User: The target is interferon phi 1 from Holostei: METTSLWKCLFLLLCSQTCALGCRWIANGYNIVSRDALSLINKMGGEIVVDTGDVRFPQPLYNRARKMSMEHKIAFVNENFRHLLHLYAGNLDSVTWDRSLLNEFTEVLHRQAREMRSCAGTKQAPKKQHKKLQAYFKKLEKSILKKTKYSADAWEIVRHHVIRHLQELNRLANLMRKEMQKL

The starting minibinder is: MKIIKSKKDIEKIIEEDDKKAKKDDDEESVALFIVEIERKNGEKQSYFAVVGPPNFDNYGDELGVKKGRKLIIDTKNLSEEQLKKYKEAKKDLD

Structure prediction before any mutation:
């Protein structure tokens, strides 16, 4: 009885630490902060009167990411948050958004980026995935934001892209959490 | 921004995206749109929408389909009031 109970407790502890070996933040914190980020980015925007422009959303990168190893998934999520953080680092003078909501959103992005960087360490997504993601974000910044001198309308287009990135990252994180929980 | 008053408008949006995706050799990617659904009573509400390939994840409500490509409204982040207005507007299109 007691040795069986001790073994069950030890086994449950080892299962819990399996999540820590992969990425404890994905298991314990990511979803809550992701929900906050999605709520804030939806609240802080204005009405949009322009089309998405010429930049399409890179769904194939996410489709491929779902099939990658846990280590590569963590690296891919980390790379995404680095790009998202860079987008919102400045050049926001023209937006009509509530400044308090924008500040809260950027703080939540910083939290997600910091925690995912800690999980990923120096690891990177596969080179092809990394290059395509980088090219996409470079095109988004150049063709939509810089071309319009960071206009309010361009920021609404980018906000739509970011909302979809956050949704797809949340789906990927949910898949990762389920994979970590398998014993 | 695309304006939707009828099912014809939905099909036109999907067909225009199909042409662009084929021209760019990028049929598996997703186009992001803002759509405004105008009801017969003049009420208007805007939504984030996506157009994507047939087996694309339906992260919202399918408003229409043409040649396998789908127009999906992002309903997950709508308030209860906004979702109610969406459902009413969708019924008006029938």
């Amino acid at each position: 009885m007691e040795t069986t109970s001790l073994w069950k407790c030890l086994f449950l502890l080892l299962c819990s630490q399996t999540c820590a070996l992969g990425c404890r933040w994905i298991a314990n914190g990511y979803n809550i902060v992701s929900r906050d980020a999605l709520s804030l980015i939806n609240k802080m925007g204005g009405e949009i009167v322009v089309d998405t422009g010429d930049v399409r959303f890179p769904q194939p990168l996410y489709n491929r990411a779902r099939k990658m190893s846990m280590e590569h998934k963590i690296a891919f999520v980390n790379e995404n948050f680095r790009h998202l953080l860079h987008l919102y680092a400045g050049n926001l003078d023209s937006v009509t958004w509530d400044r308090s909501l924008l500040n809260e959103f950027t703080e939540v992005l910083h939290r997600q980026a910091r925690e995912m960087r800690s999980c990923a360490g120096t690891k990177q997504a596969p080179k092809k995935q990394h290059k395509k993601l980088q090219a996409y974000f470079k095109k988004l910044e150049k063709s939509i934001l810089k071309k319009t001198k960071y206009s309010a309308d361009a920021w609404e287009i980018v906000r739509h892209h970011v909302i979809r990135h956050l949704q797809e990252l949340n789906r990927l994180a949910n898949l990762m959490r389920k994979e970590m929980q398998k014993l | 921004m695309k304006i939707i008053k009828s099912k014809k408008d939905i099909e036109k949006i999907i067909e225009e995206d199909d042409k662009k995706a084929k021209k760019d050799d990028d049929e598996e990617s997703v186009a992001l749109f803002i759509v405004e659904i105008e009801r017969k009573n003049g009420e208007k509400q805007s939504y984030f929408a996506v157009v994507g390939p047939p087996n694309f994840d339906n992260y919202g409500d399918e408003l229409g389909v043409k040649k396998g490509r789908k127009l999906i409204i992002d309903t997950k982040n709508l308030s209860e009031e906004q979702l109610k207005k969406y459902k009413e507007a969708k019924k008006d299109l029938d």

All structures and binding effects here are computational predictions, with no experimental measurements behind them.

In the first step, does changing the binder's phenylalanine 48 to isoleucine make a better binder?

Reply: No, it is predicted to be a poorer binder. Phe48, on the binder's third strand, rests against the target's Ile48, Arg159, His160 and Ile163. The variant cannot be placed reliably on the target, so its contacts are unknown, though isoleucine may fit this patch less well than a flat ring. The starting design remains the parent sequence, the best so far and the basis for the next substitution.

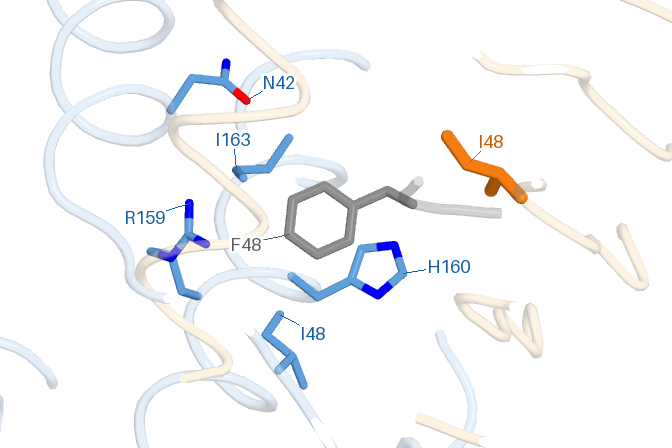
Phenylalanine 48 to isoleucine, overlaid on the earlier pose, with the old side chain gray, the new one orange and target Ile48, Arg159, His160 and Ile163 blue. These views use one predicted model apiece and draw its polar contacts as dashes; only those that persist from model to model count as bonds in the text.

User: What is the expected effect of phenylalanine 33 to leucine?

Reply: It is expected to enhance binding, and Leu33 enters the parent sequence. On the second strand, Phe33 only grazes target Thr52 and His160, and leucine similarly grazes Asp51 and His160. Elsewhere, binder Val30 gains contact with target Phe57, and binder Ile34 with target Val49. However, binder Asp26 loses its salt bridge to target Arg56, while binder Phe48 and Asp57 lose packing against target Arg159 and Arg171, respectively. The benefit may come indirectly, from how the neighbors settle.

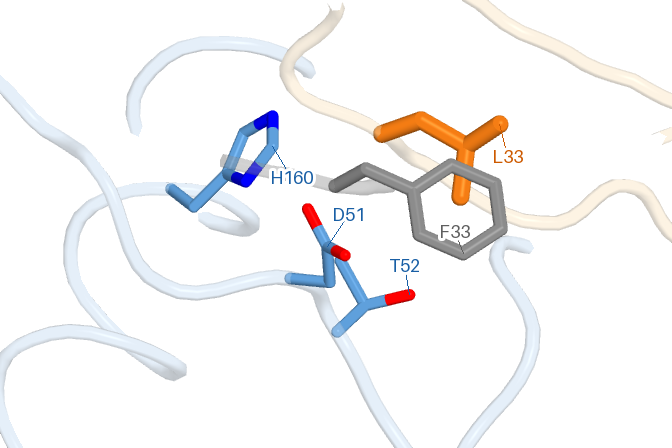
Phenylalanine 33 to leucine, with target Asp51, Thr52 and His160.

User: Would you keep or drop asparagine 77 to leucine?

Reply: Keep it; predicted binding improves. In this binder loop, Asn77 merely brushes target Gln167. Leu77 lies against target Asn42 and Ile163, with a backbone hydrogen bond to Asn42, and binder Asp57 regains its packing against target Arg171. A nonpolar side chain probably suits the surface around Ile163 better than an amide does. Leu77 is carried forward.

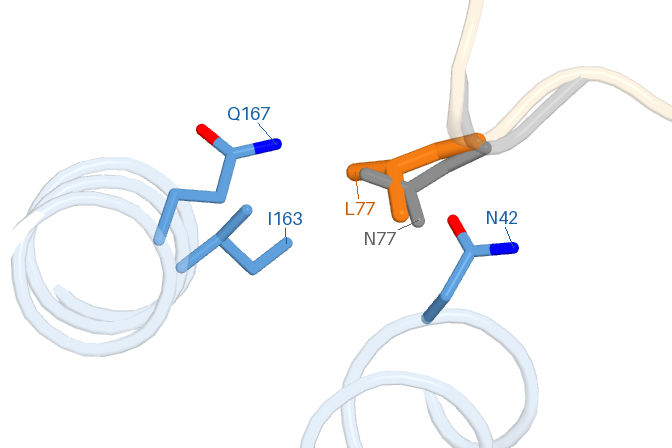
Asparagine 77 to leucine, with the old binder overlaid on the new pose, beside target Asn42, Ile163 and Gln167.

User: Is the interaction likely to be reinforced by aspartate 26 to tryptophan?

Reply: No, it is predicted to be severely undermined. In the current parent sequence, loop residue Asp26 sits against target Arg56 and again forms a salt bridge with it. Tryptophan instead meets target Pro58, Pro60, Leu61 and Lys132. The binder shifts, and its Asp57 and Tyr59 lose their packing against target Arg171. The new contacts apparently cannot repay the lost charge pair and the displacement, so Asp26 stays.

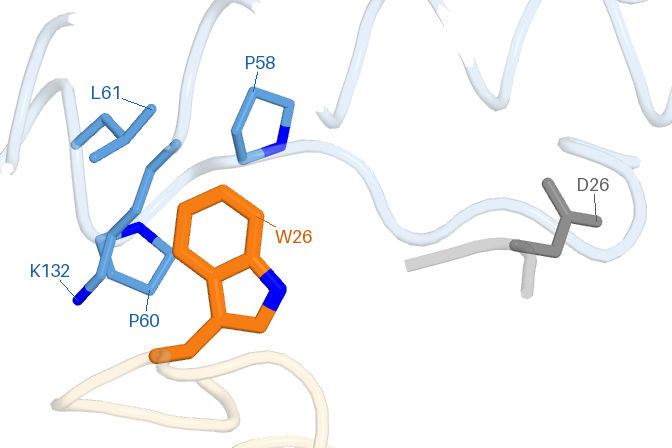
Aspartate 26 to tryptophan, with the old binder overlaid on the new pose, beside target Pro58, Pro60, Leu61 and Lys132.

User: With isoleucine 34 to arginine, is binding tightened or loosened?

Reply: Tightened, according to the prediction. Ile34, on the second strand, leans on target Ile48. Arginine gives up that contact and brings a positive charge near target Arg159, which would ordinarily be unfavorable. The contacts do not explain the gain, but Arg34 joins the parent sequence.

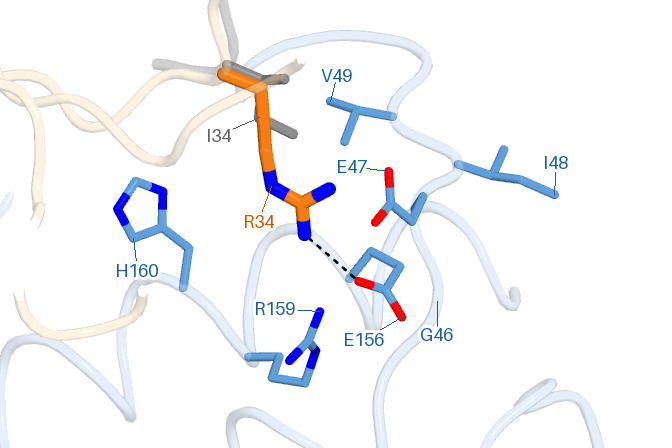
Isoleucine 34 to arginine, with target Glu47, Ile48, Glu156 and Arg159.

User: What does phenylalanine 48 to proline do to binding?

Reply: It weakens predicted binding. The binder's Phe48 now covers target His160 and Ile163, whereas proline touches target Ile48 instead. Binder Val50 also loses contact with target Arg164, and binder Arg34 is no longer near target Arg159. Proline lacks a backbone amide hydrogen and often distorts strands, which may compound the loss of the ring's contacts. Phe48 is retained.

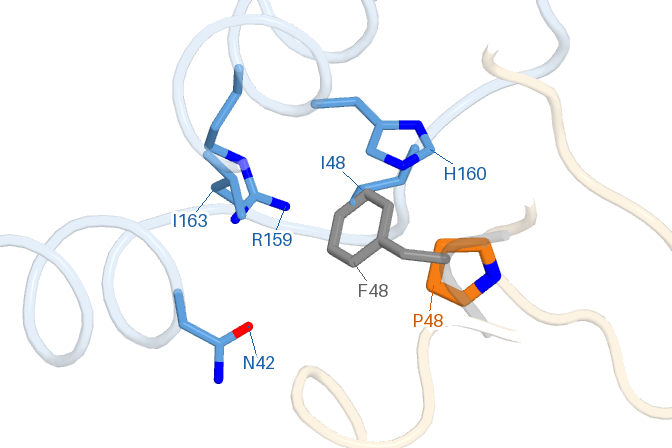
Phenylalanine 48 to proline, with target Ile48, His160 and Ile163.

User: Does methionine 1 to phenylalanine make a better binder than the parent sequence?

Reply: No, they are predicted to be on par. At the binder's amino terminus, Met1 skims target Val49 and Val50, while phenylalanine settles against target Ile48. A chain end may be too mobile for that nonpolar contact to add much. Met1 stays.

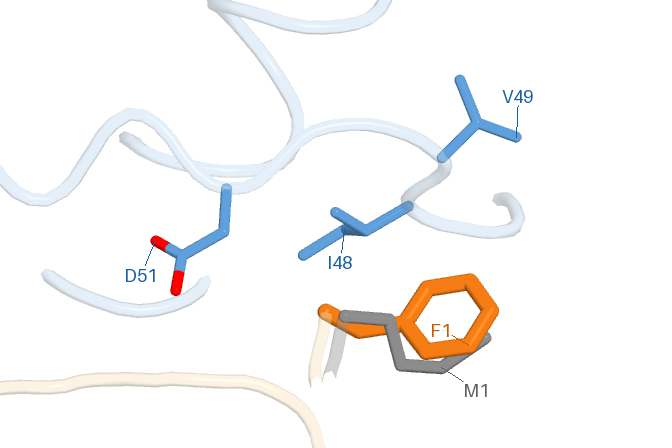
Methionine 1 to phenylalanine, with target Ile48, Val49 and Asp51.

User: What effect is expected from glutamate 28 to tryptophan?

Reply: Essentially none is expected. Either side chain in this binder loop makes only glancing contact with target Gln59 and Pro60, so the large ring finds little to cover. A backbone hydrogen bond appears between binder Asn55 and target Asn63, without evident benefit. The parent sequence is unchanged.

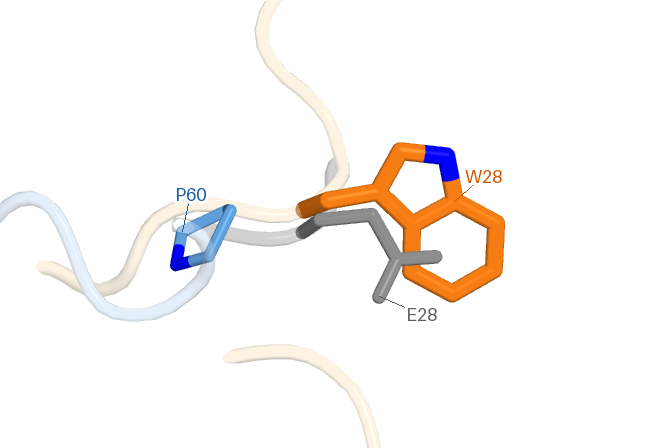
Glutamate 28 to tryptophan, with target Pro60.

User: Would you keep or drop serine 29 to glycine?

Reply: Either way; computed binding hardly shifts. Loop residue Ser29 nestles against target Arg56, with both side-chain and backbone hydrogen bonding. Glycine preserves only the backbone bond, which suggests that the serine hydroxyl is dispensable. With nothing gained, Ser29 remains.

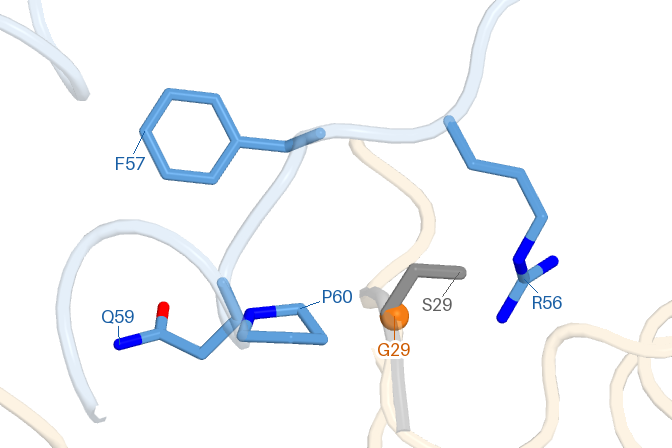
Serine 29 to glycine, with target Arg56, Phe57, Gln59 and Pro60.

User: Is glutamate 28 to aspartate likely to reinforce the interaction?

Reply: No, the prediction leaves it about as it is. The shorter acid, like glutamate, scarcely reaches target Gln59 and Pro60, and binder Val50 loses its contact with target Arg164. Together with the tryptophan result, this suggests a tolerant position at the rim of the interface. Glu28 is retained.

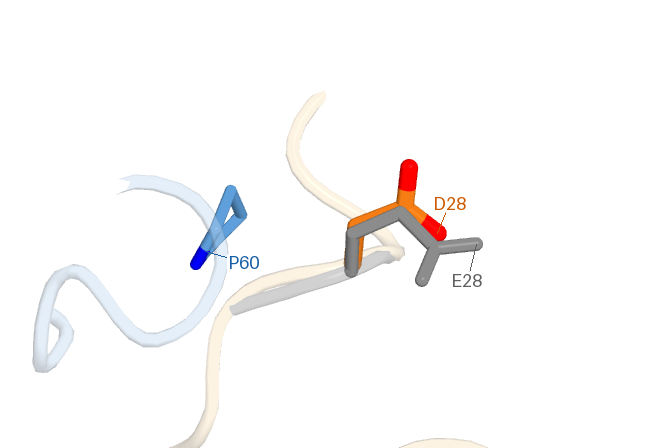
Glutamate 28 to aspartate, with target Pro60.

User: With phenylalanine 48 to asparagine and arginine 69 to glutamine together, is binding tightened or loosened?

Reply: Seemingly neither, as modelled. Binder Asn48 keeps contact with target His160 but loses Ile163. On the fifth strand, Arg69 sits near the like-charged target Arg56, whereas Gln69 has no consistent target contact. Binder Arg34 also ceases to lie near target Arg159.

Reduced repulsion might offset lost packing. Alternatively, asparagine might suffice because it still reaches His160, which proline does not. This step cannot separate the substitutions, and neither is carried forward.

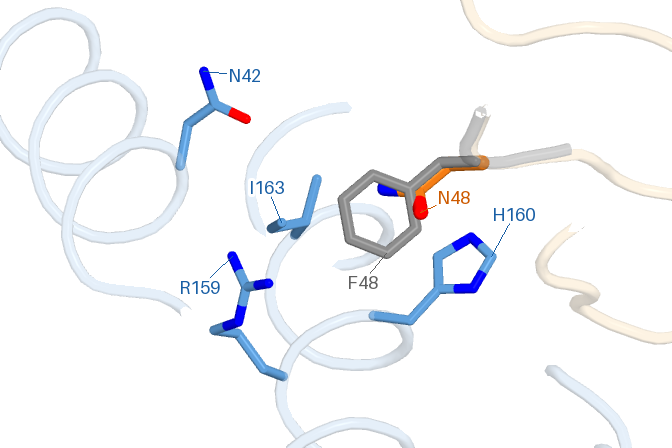
Phenylalanine 48 to asparagine, with target Arg159, His160 and Ile163.

User: What do alanine 31 to phenylalanine and tyrosine 59 to histidine together do to binding?

Reply: They strengthen predicted binding, and both enter the parent sequence. On the second strand, Ala31 lightly touches target Arg56, and phenylalanine extends that faint contact to target Asp51 and Gly53. Loop residue Tyr59 lies against target Gln167 and Arg171 and hydrogen bonds to the Gln167 backbone. His59 gives up Gln167 but stays against Arg171 and hydrogen bonds to it. That bond or the added bulk at position 31 could help, but neither substitution can be credited alone.

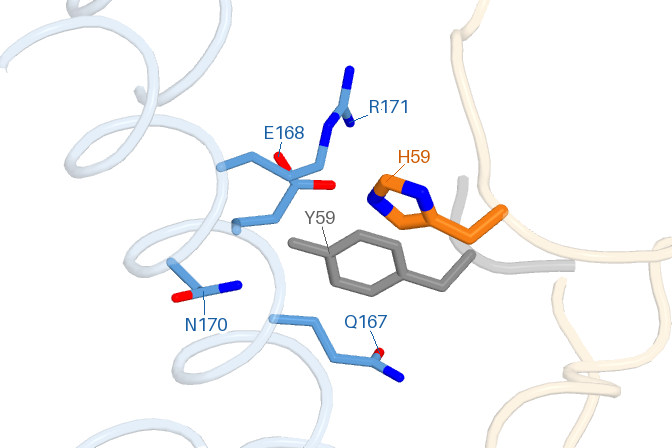
Tyrosine 59 to histidine, with target Gln167 and Arg171.

User: Is the leucine 32 to isoleucine version a better binder?

Reply: No, it is predicted to be a far poorer one. Leu32, on the second strand, nests among target Phe57, His160, His161 and Arg164. Isoleucine touches the same residues, and elsewhere binder Arg34 merely loses its proximity to target Arg159, so the contacts do not account for so large a drop. Shape may matter, since isoleucine branches closer to the backbone. Leu32 stays.

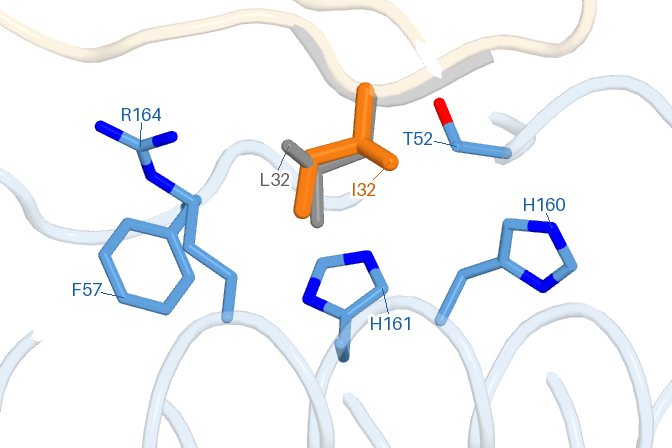
Leucine 32 to isoleucine, with target Phe57, His160, His161 and Arg164.

User: What is the expected effect of leucine 32 to histidine?

Reply: It is expected to diminish binding greatly. Leucine fits against target Phe57, His160, His161 and Arg164, but the histidine variant has no dependable placement from which to read contacts. Since both a polar ring and leucine's own isomer fare badly, the site probably favors leucine's shape as well as its nonpolar character. The parent sequence stands.

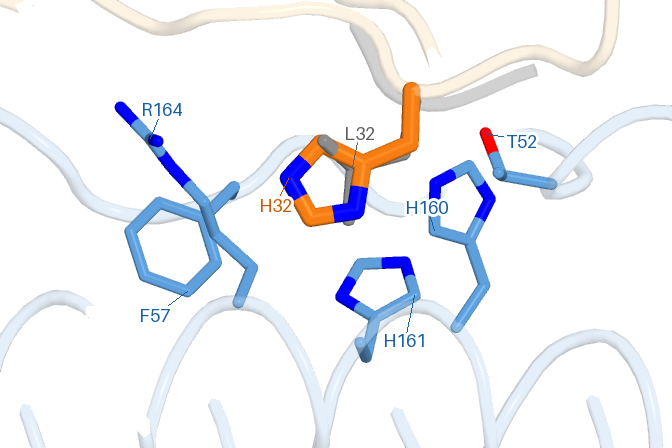
Leucine 32 to histidine, with target Phe57, His160, His161 and Arg164.

User: Would you keep or drop valine 30 to tryptophan?

Reply: Drop it; predicted binding suffers heavily. Loop residue Val30 hydrogen bonds backbone to backbone with target Phe57 and rests against Phe57 and Gln59. Tryptophan preserves all this and also reaches target Arg164, so no lost contact explains the result. Its bulk may crowd the site that binder Leu32 occupies.

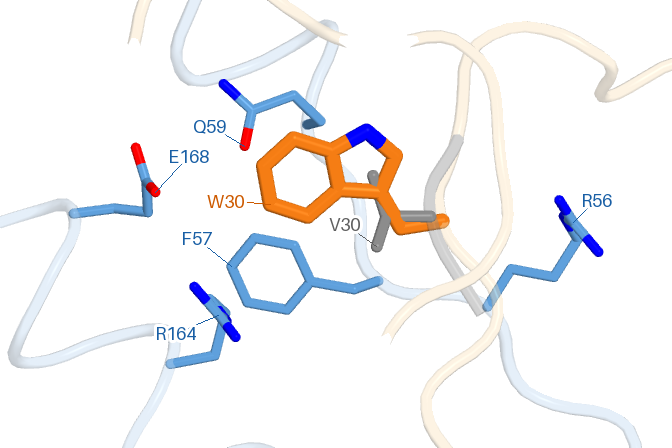
Valine 30 to tryptophan, with target Phe57, Gln59 and Arg164.

User: Which design ranks best overall?

Reply: The one combining phenylalanine 33 to leucine, asparagine 77 to leucine, isoleucine 34 to arginine, alanine 31 to phenylalanine and tyrosine 59 to histidine. It is predicted to bind far better than the start, with a confidently modelled interface.

Its sequence is: MKIIKSKKDIEKIIEEDDKKAKKDDDEESVFLLRVEIERKNGEKQSYFAVVGPPNFDNHGDELGVKKGRKLIIDTKLLSEEQLKKYKEAKKDLD

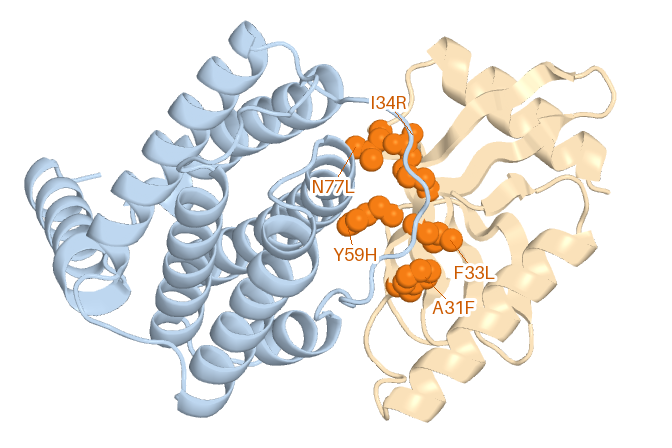
The whole final complex, with the target pale blue, the binder pale orange and side chains that differ from the start as orange spheres.

User: What does this target want from a binder?

Reply: At the center, the predictions favor leucine at binder position 32, against target Phe57, His160, His161 and Arg164, and a compact valine at 30, whose backbone pairs with Phe57. They favor phenylalanine at 48 over target His160 and Ile163, though asparagine is tolerated alongside binder Gln69, and leucine at 77 against target Asn42 and Ile163.

Around these, the best design offers acidic and polar partners: binder Asp17, Asp26 and Ser29 meet target Arg56, binder Asp57 and His59 meet target Arg171, and binder Asp74 meets target Gln167. In the binder, His59 and Phe31 are favored as a pair, while Leu33 and Arg34 help for less clear reasons. Positions 1, 28 and 29 are indifferent to the substitutions tried.

The predictions argue against tryptophan at 26 or 30, isoleucine or histidine at 32, and isoleucine or proline at 48. They appear to reward side chains that fit this surface over ones that simply touch more of it.